The binder, a nanobody, covered a surface of a PX domain-containing protein from Entamoeba histolytica that was assembled from helices, strands and loops, with nonpolar side chains lying among charged and polar ones. All structures and outcomes described here came from a structure prediction model, and real binding may differ from them.

Target sequence: MNGILGFDIKVTQFTQIEKVDYYQIELFINGIKRKQILRRYNDLSKFNEELTNKFGNLIPSFPPATVYFIKPTQEQRMVDFQIYFSGICLHPEVCLSQELASFFDSNN

Starting nanobody sequence: QVQLVESGGGLVQAGGSLRLSCAASGFTFSTEAIAWYRQAPGKEREWVAAIGPLDYMIKYADSVKGRFTISRDNAKNTVYLQMNSLKPEDTAVYYCYVYLGDKYWGQGTQVTVSA

Modelled complex:
């Protein structure tokens, strides 16, 4: 595959803290895990707004909070977030941005 | 105003080496990802390598991995592309690139690799 960046983002599990779902997001560089963070939906939504403000239509569609008035399951959200991050990693300018670096370096 | 100025291109025989430079100005260099792209005659511009603000944020296209090395010097606002083991298929105009709400390109530097 042309353009293999070695920069992978994986959504690996979820956990619940004080009745709020958090998703574990892991950053791999050339197969080595470099960062691991926990984020809830609202954190990811705010991050998406920041990315979209800078990068516009390079950013894939962010998963909605509900589908037909029903909150997705944690399992479905893991899949949705994985698709989102995989789409971000198609763009070197987004994937290697300060915004993404800060996202992984901020406290969760 | 954003400027990217490439230099260091030239004619080199296959197996040789060249070092390209990209001098940047008009934006906060140290916080931005910088990339090299190239365009051979009759082909689409293709990504070659990119470097982000943190030391592990380096990526290469498969076609150049192991032969090219990207680096940056934030004190000089400059990105380098060290190109070793050059092949005729590396012949292209090489462009420096940054995204700052819009796409910004340098004017390019020609690299020609003779058999």

Residues were numbered sequentially along each chain, without an antibody numbering scheme. In the starting model, the nanobody's CDR1 placed E32 in a salt bridge with target K54, and A33 against target L96. From CDR2, P53, L54, Y56, M57 and K59 spread over target L5, F7, I29, L96, Q98 and A101. In CDR3, Y97 hydrogen-bonded to target E93 and Y99 to the backbone of target F55, while framework residues W47 and D62 met target P92 and I4. All substitutions were in the nanobody, and each trial was built on and compared with the reference, the best design up to that point.

Trial 1, L54→F in CDR2, ranked lower than the starting design. The leucine had rested on A101 in a target helix, whereas the phenylalanine variant could not be docked with confidence. A rigid aromatic ring may have been harder to accommodate there.

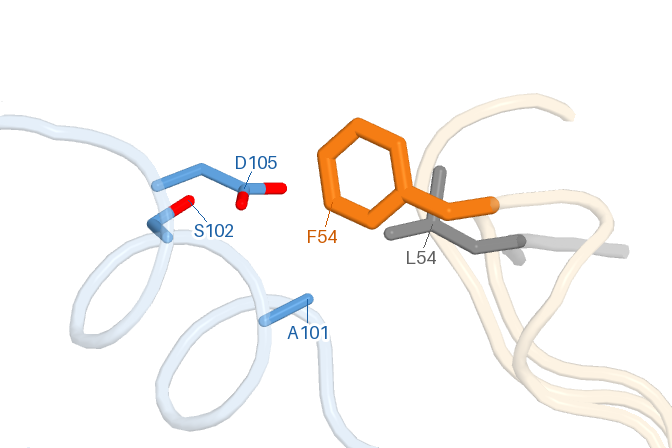
L54→F near target A101, S102 and D105, with the old side chain in gray, the new one in orange and target residues in blue. In every panel, a dashed line is a polar contact in that particular model; the discussion ignores those that don't recur across predictions.

In trial 2, L54→I left the ranking essentially unchanged. Isoleucine only grazed target A101, so a close leucine contact appeared dispensable when a similarly sized aliphatic residue took its place. Leucine was retained.

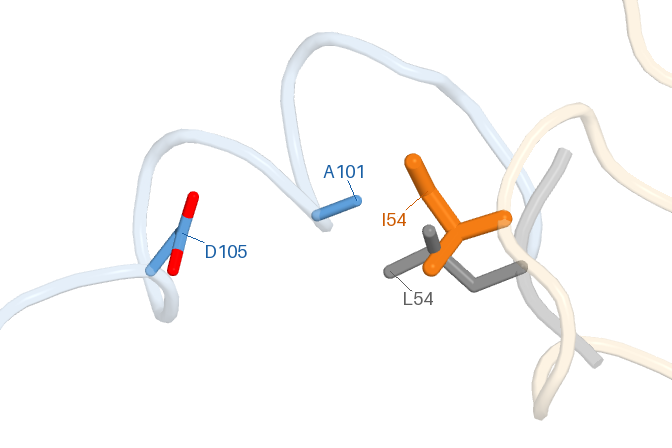
L54→I beside target A101 and D105.

Trial 3, A35→L in CDR1, ranked higher and became the reference. Alanine had made no consistent contact with the target, but leucine reached the helical residue E93. Glutamate has a nonpolar stretch before its charged tip, and the longer side chain probably filled vacant space alongside it.

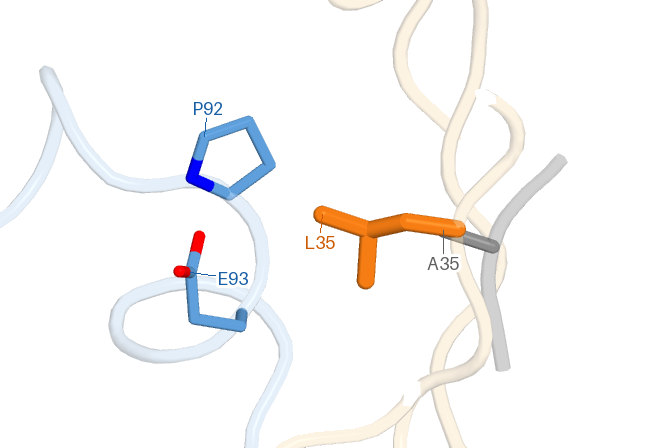
A35→L with target P92 and E93.

With K59→L in CDR2, trial 4 ranked much higher. In the reference, lysine had only brushed target L5, F7, C89 and L96, while leucine settled against L5, G6, F7 and L96. This nonpolar patch probably suited leucine better than a flexible side chain whose charge is costly to bury. Nearby, nanobody W47 gained contact with target L5, while P53 lost target S97 and K65 lost target I4. The reference now carried both L35 and L59.

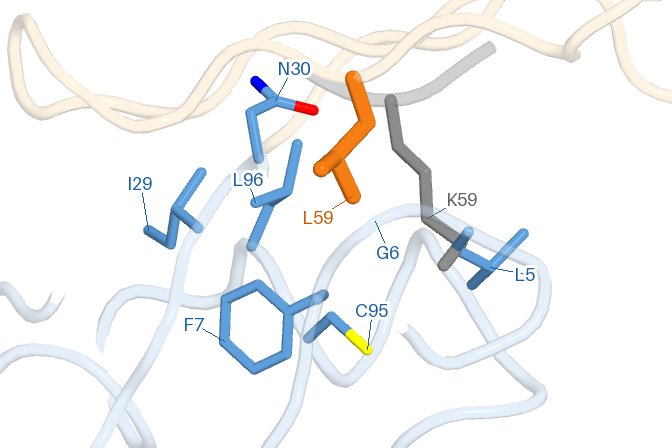
K59→L among target L5, G6, F7, I29, N30, C95 and L96.

Trial 5, I51→V in CDR2, ranked level with the reference and was not carried forward. Both residues made only glancing contact with target L96, so removing a methyl group changed little at the interface.

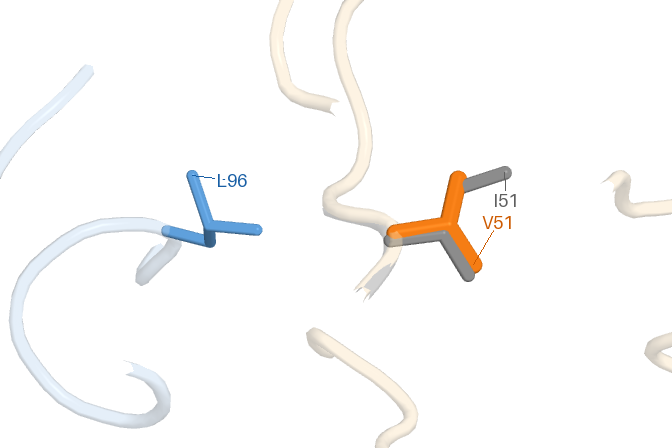
I51→V near target L96.

Trial 6 combined L35→A/L54→P, in CDR1 and CDR2, and ranked much lower. In the reference, L35 lay against target P92 and E93, and L54 against target A101, but the variant had no reliable binding mode. Undoing the gain of trial 3 was a plausible cause. Proline might also have constrained the loop, although its effect was not isolated.

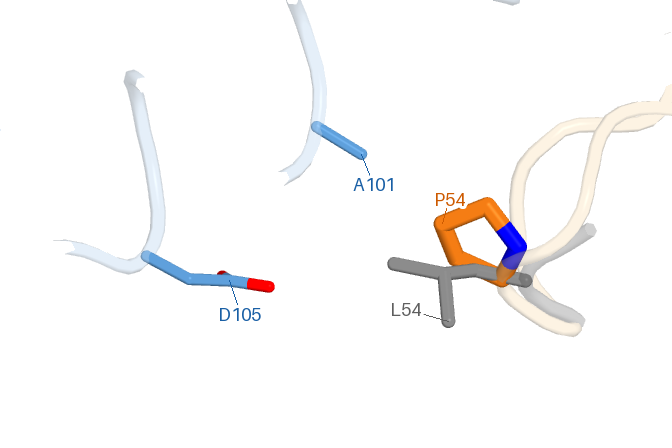
L54→P next to target A101 and D105.

For G52→E/Y99→F, in CDR2 and CDR3, trial 7 gave a much lower ranking, and the complex could not be modelled with confidence. G52 had lightly touched target L96, while Y99 had lain against target F55, L58 and E93 and hydrogen-bonded to the F55 backbone. Phenylalanine lacks the hydroxyl for such a bond, and glutamate added bulk and charge near a nonpolar residue. Either could have been responsible.

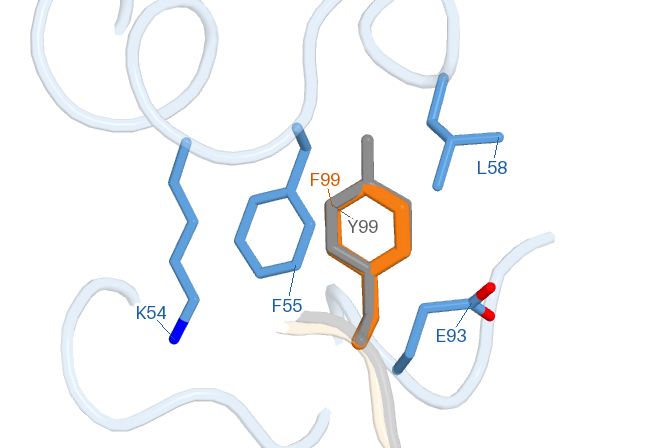
Y99→F, with the variant laid onto the earlier design's pose, beside target K54, F55, L58 and E93.

Trial 8, Y56→I in CDR2, ranked lower. Both side chains contacted I29 and R34 on the target's strands, so the contacts alone did not explain the decline. A flat ring may have covered these residues better than a short, branched chain.

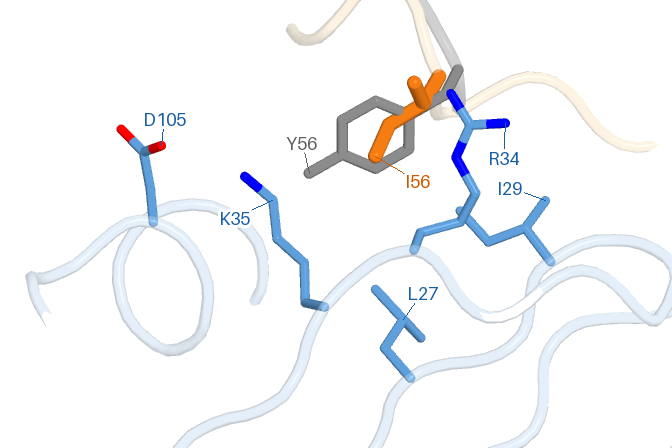
Y56→I with target L27, I29, R34, K35 and D105.

The pair G52→Y/Y99→L ranked much lower in trial 9, again without a dependable placement on the target. It put a large ring where glycine had skimmed target L96, and removed both the ring and the hydroxyl with which Y99 had engaged the region around target F55. As in trial 7, crowding at position 52 could not be separated from loss of the tyrosine.

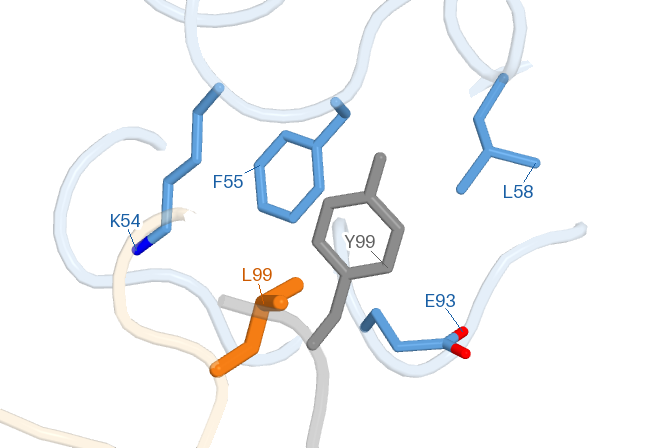
Y99→L near target K54, F55, L58 and E93.

G101→A in CDR3 made no appreciable difference to the ranking in trial 10. Alanine, like glycine, only just reached target K54, suggesting a peripheral position with room for a methyl group. Glycine was kept.

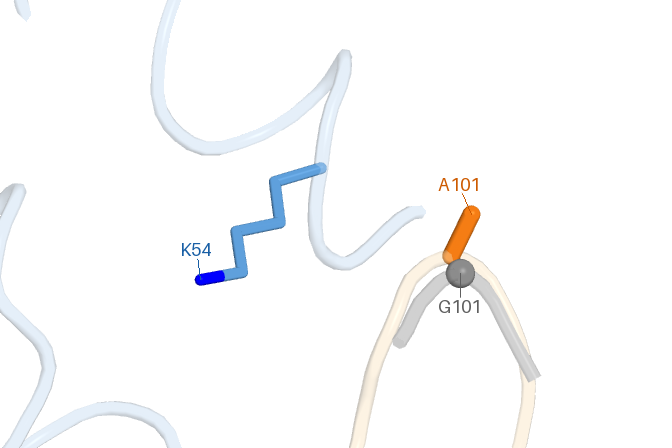
G101→A beside target K54.

Trial 11, M57→L/L59→K in CDR2, ranked much lower. M57 had bridged target L96 and A101, and L59 had occupied the patch around target F7, but the variant's position was uncertain. Given trial 4, returning a charge to that patch probably accounted for much of the loss, leaving the effect of leucine at 57 unresolved.

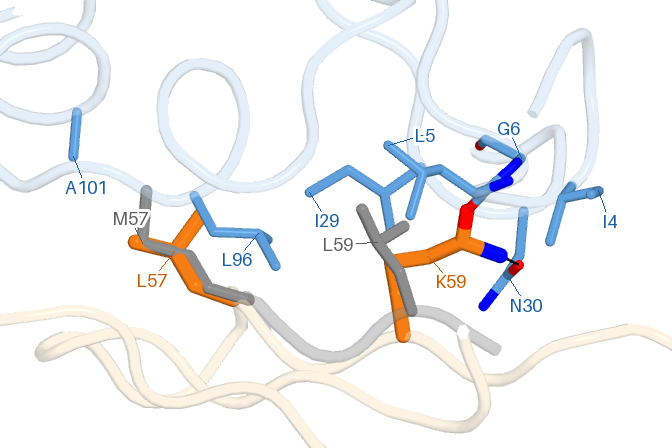
M57→L/L59→K with target I4, L5, G6, I29, N30, L96 and A101.

In trial 12, E32→I/Y56→F, spanning CDR1 and CDR2, ranked much lower. The salt bridge from E32 to target K54 gave way to a marginal isoleucine contact, and nanobody L35 lost touch with target E93. Phenylalanine kept the tyrosine's contacts with target I29 and R34 and added L27 and K35. The lost charge pair was a likely cause, although a role for the tyrosine hydroxyl could not be excluded.

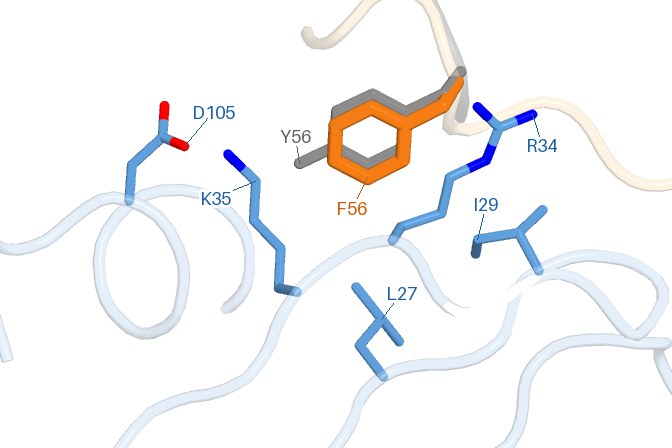
Y56→F among target L27, I29, R34, K35 and D105.

Trial 13 introduced Y56→V/M57→V in CDR2 and ranked much lower. V56 had no steady partner in place of target I29 and R34, and V57 kept target L96 but exchanged A101 for I29. Nanobody W47 and L59 both lost target L5. Together, the valines seemed too short to span the surface that their predecessors had covered.

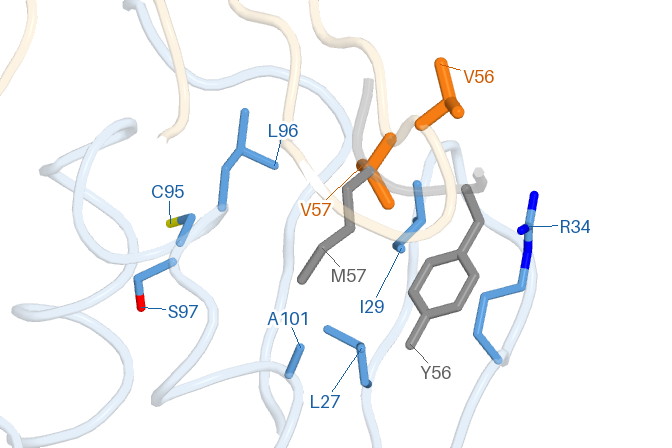
Y56→V/M57→V with target L27, I29, R34, C95, L96, S97 and A101.

G52→L/I58→L, both in CDR2, ranked much lower in trial 14, and no trustworthy complex emerged. I58 had bonded to target N30 through its backbone, which leucine could in principle also do. Every replacement of G52 so far had accompanied a large drop, hinting at little room beside target L96, but none had been tested alone.

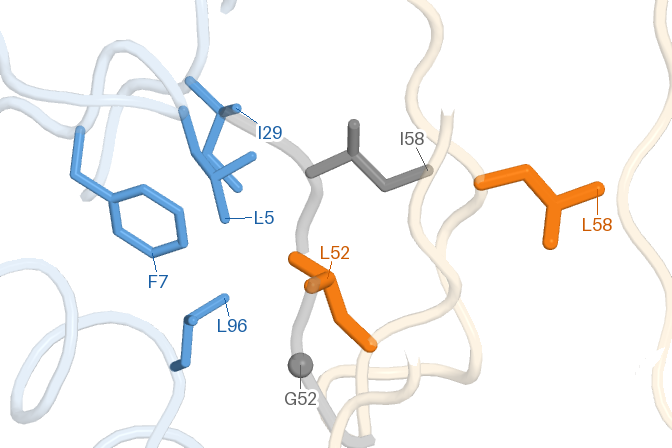
G52→L/I58→L near target L5, F7, I29 and L96.

Trial 15, A33→S/I58→M in CDR1 and CDR2, ranked lower. Serine still contacted target L96 and methionine kept the backbone hydrogen bond to target N30, although nanobody Y99 lost target L58. A hydroxyl may have been less suitable than alanine against leucine, but the contacts did not single out either substitution.

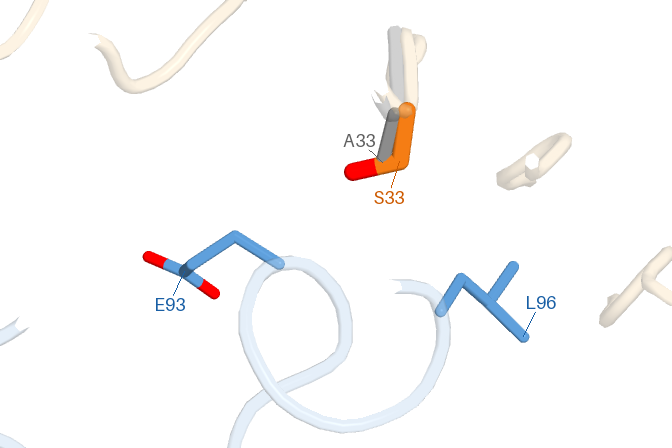
A33→S with target E93 and L96.

On its own, L35→A ranked much lower in trial 16. Leucine had contacted target P92 and E93, and alanine reached neither consistently. This supported the space-filling interpretation of trial 3 and showed that the reversion alone was enough to produce a drop like that of trial 6.

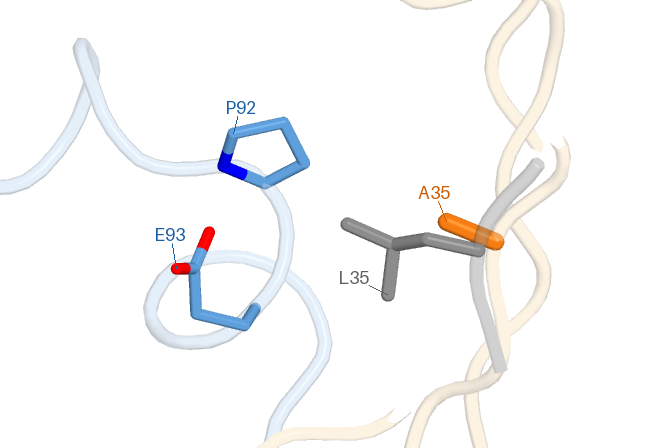
L35→A beside target P92 and E93.

Trial 17 paired L35→Y/Y97→W, in CDR1 and CDR3, and ranked much lower. Y35 gained a hydrogen bond to the backbone of target P92 and lay against P92 and L96, giving up E93. W97 still touched target E93 but lacked the tyrosine's hydrogen bond to it. Nanobody W47 also lost target P92, and Y99 lost target L58, suggesting that the two enlarged side chains together disturbed the surrounding fit.

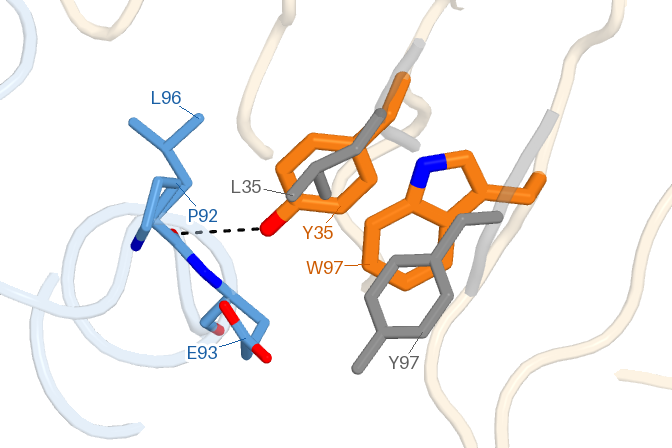
L35→Y/Y97→W with target P92, E93 and L96.

L59→F ranked much lower in trial 18. The ring kept target L5, F7 and L96 and traded G6 for I29. Elsewhere, nanobody L35, W47 and Y56 lost target E93, P92 and R34, respectively. Phenylalanine probably shifted the binder through its bulk, which, taken with the lysine results, suggested that size mattered here as well as nonpolar character.

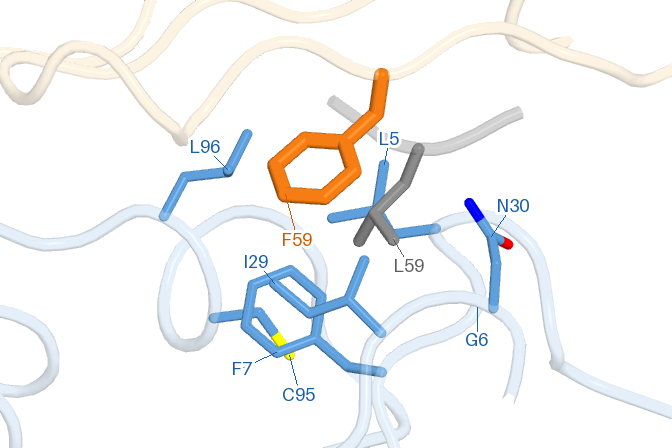
L59→F among target L5, G6, F7, I29, N30, C95 and L96.

Trial 19, P53→I/I58→Y in CDR2, ranked higher and became the reference. Isoleucine lay against target Q98 as proline had, and tyrosine preserved the backbone hydrogen bond to target N30. These unchanged partners did not explain the gain. The loop may have adopted a more favorable shape, but neither substitution could be credited individually.

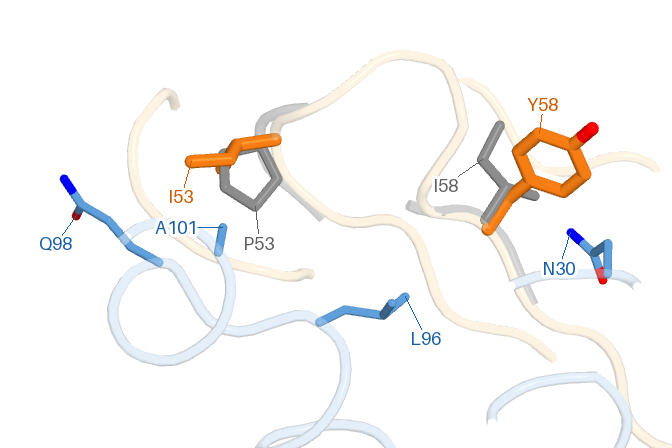
P53→I/I58→Y with target N30, L96, Q98 and A101.

The design from trial 19 was the best overall. It carried A35→L/P53→I/I58→Y/K59→L, ranked much higher than the starting design and had a confidently predicted interface.

Final nanobody sequence: QVQLVESGGGLVQAGGSLRLSCAASGFTFSTEAILWYRQAPGKEREWVAAIGILDYMYLYADSVKGRFTISRDNAKNTVYLQMNSLKPEDTAVYYCYVYLGDKYWGQGTQVTVSA

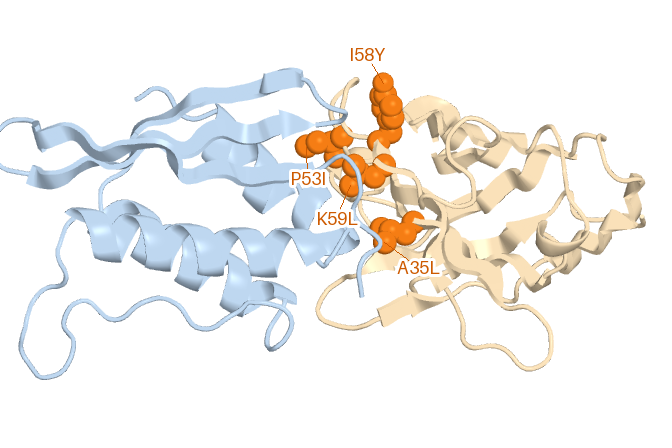
The final complex, with the target in pale blue, the nanobody in pale orange and side chains that differ from the start as orange spheres.

Overall, the predictions favored medium-sized aliphatic side chains at two nanobody positions, each supported by single substitutions: leucine at 59, against target G6, F7 and L96, and leucine at 35, against target P92 and E93. They also preferred tyrosine to isoleucine at 56, over target I29 and R34. Evidence from paired substitutions, and therefore less certain, favored keeping the acidic E32 opposite target K54, Y97 hydrogen-bonded to target E93, Y99 against target F55 and L58, and small residues at 33 and 52 together with the long M57 around target L96. I53 at target Q98 and Y58, bonded through its backbone to target N30, were favored as a pair, while positions 51, 54 and 101 tolerated conservative changes.

The predictions argued against lysine or phenylalanine at 59, alanine at 35 and phenylalanine at 54, and more tentatively against enlarging G52, shortening 56 and 57 together, or placing larger rings at both 35 and 97. In these models, the target was best served by side chains that filled its nonpolar sites without displacing the neighboring contacts.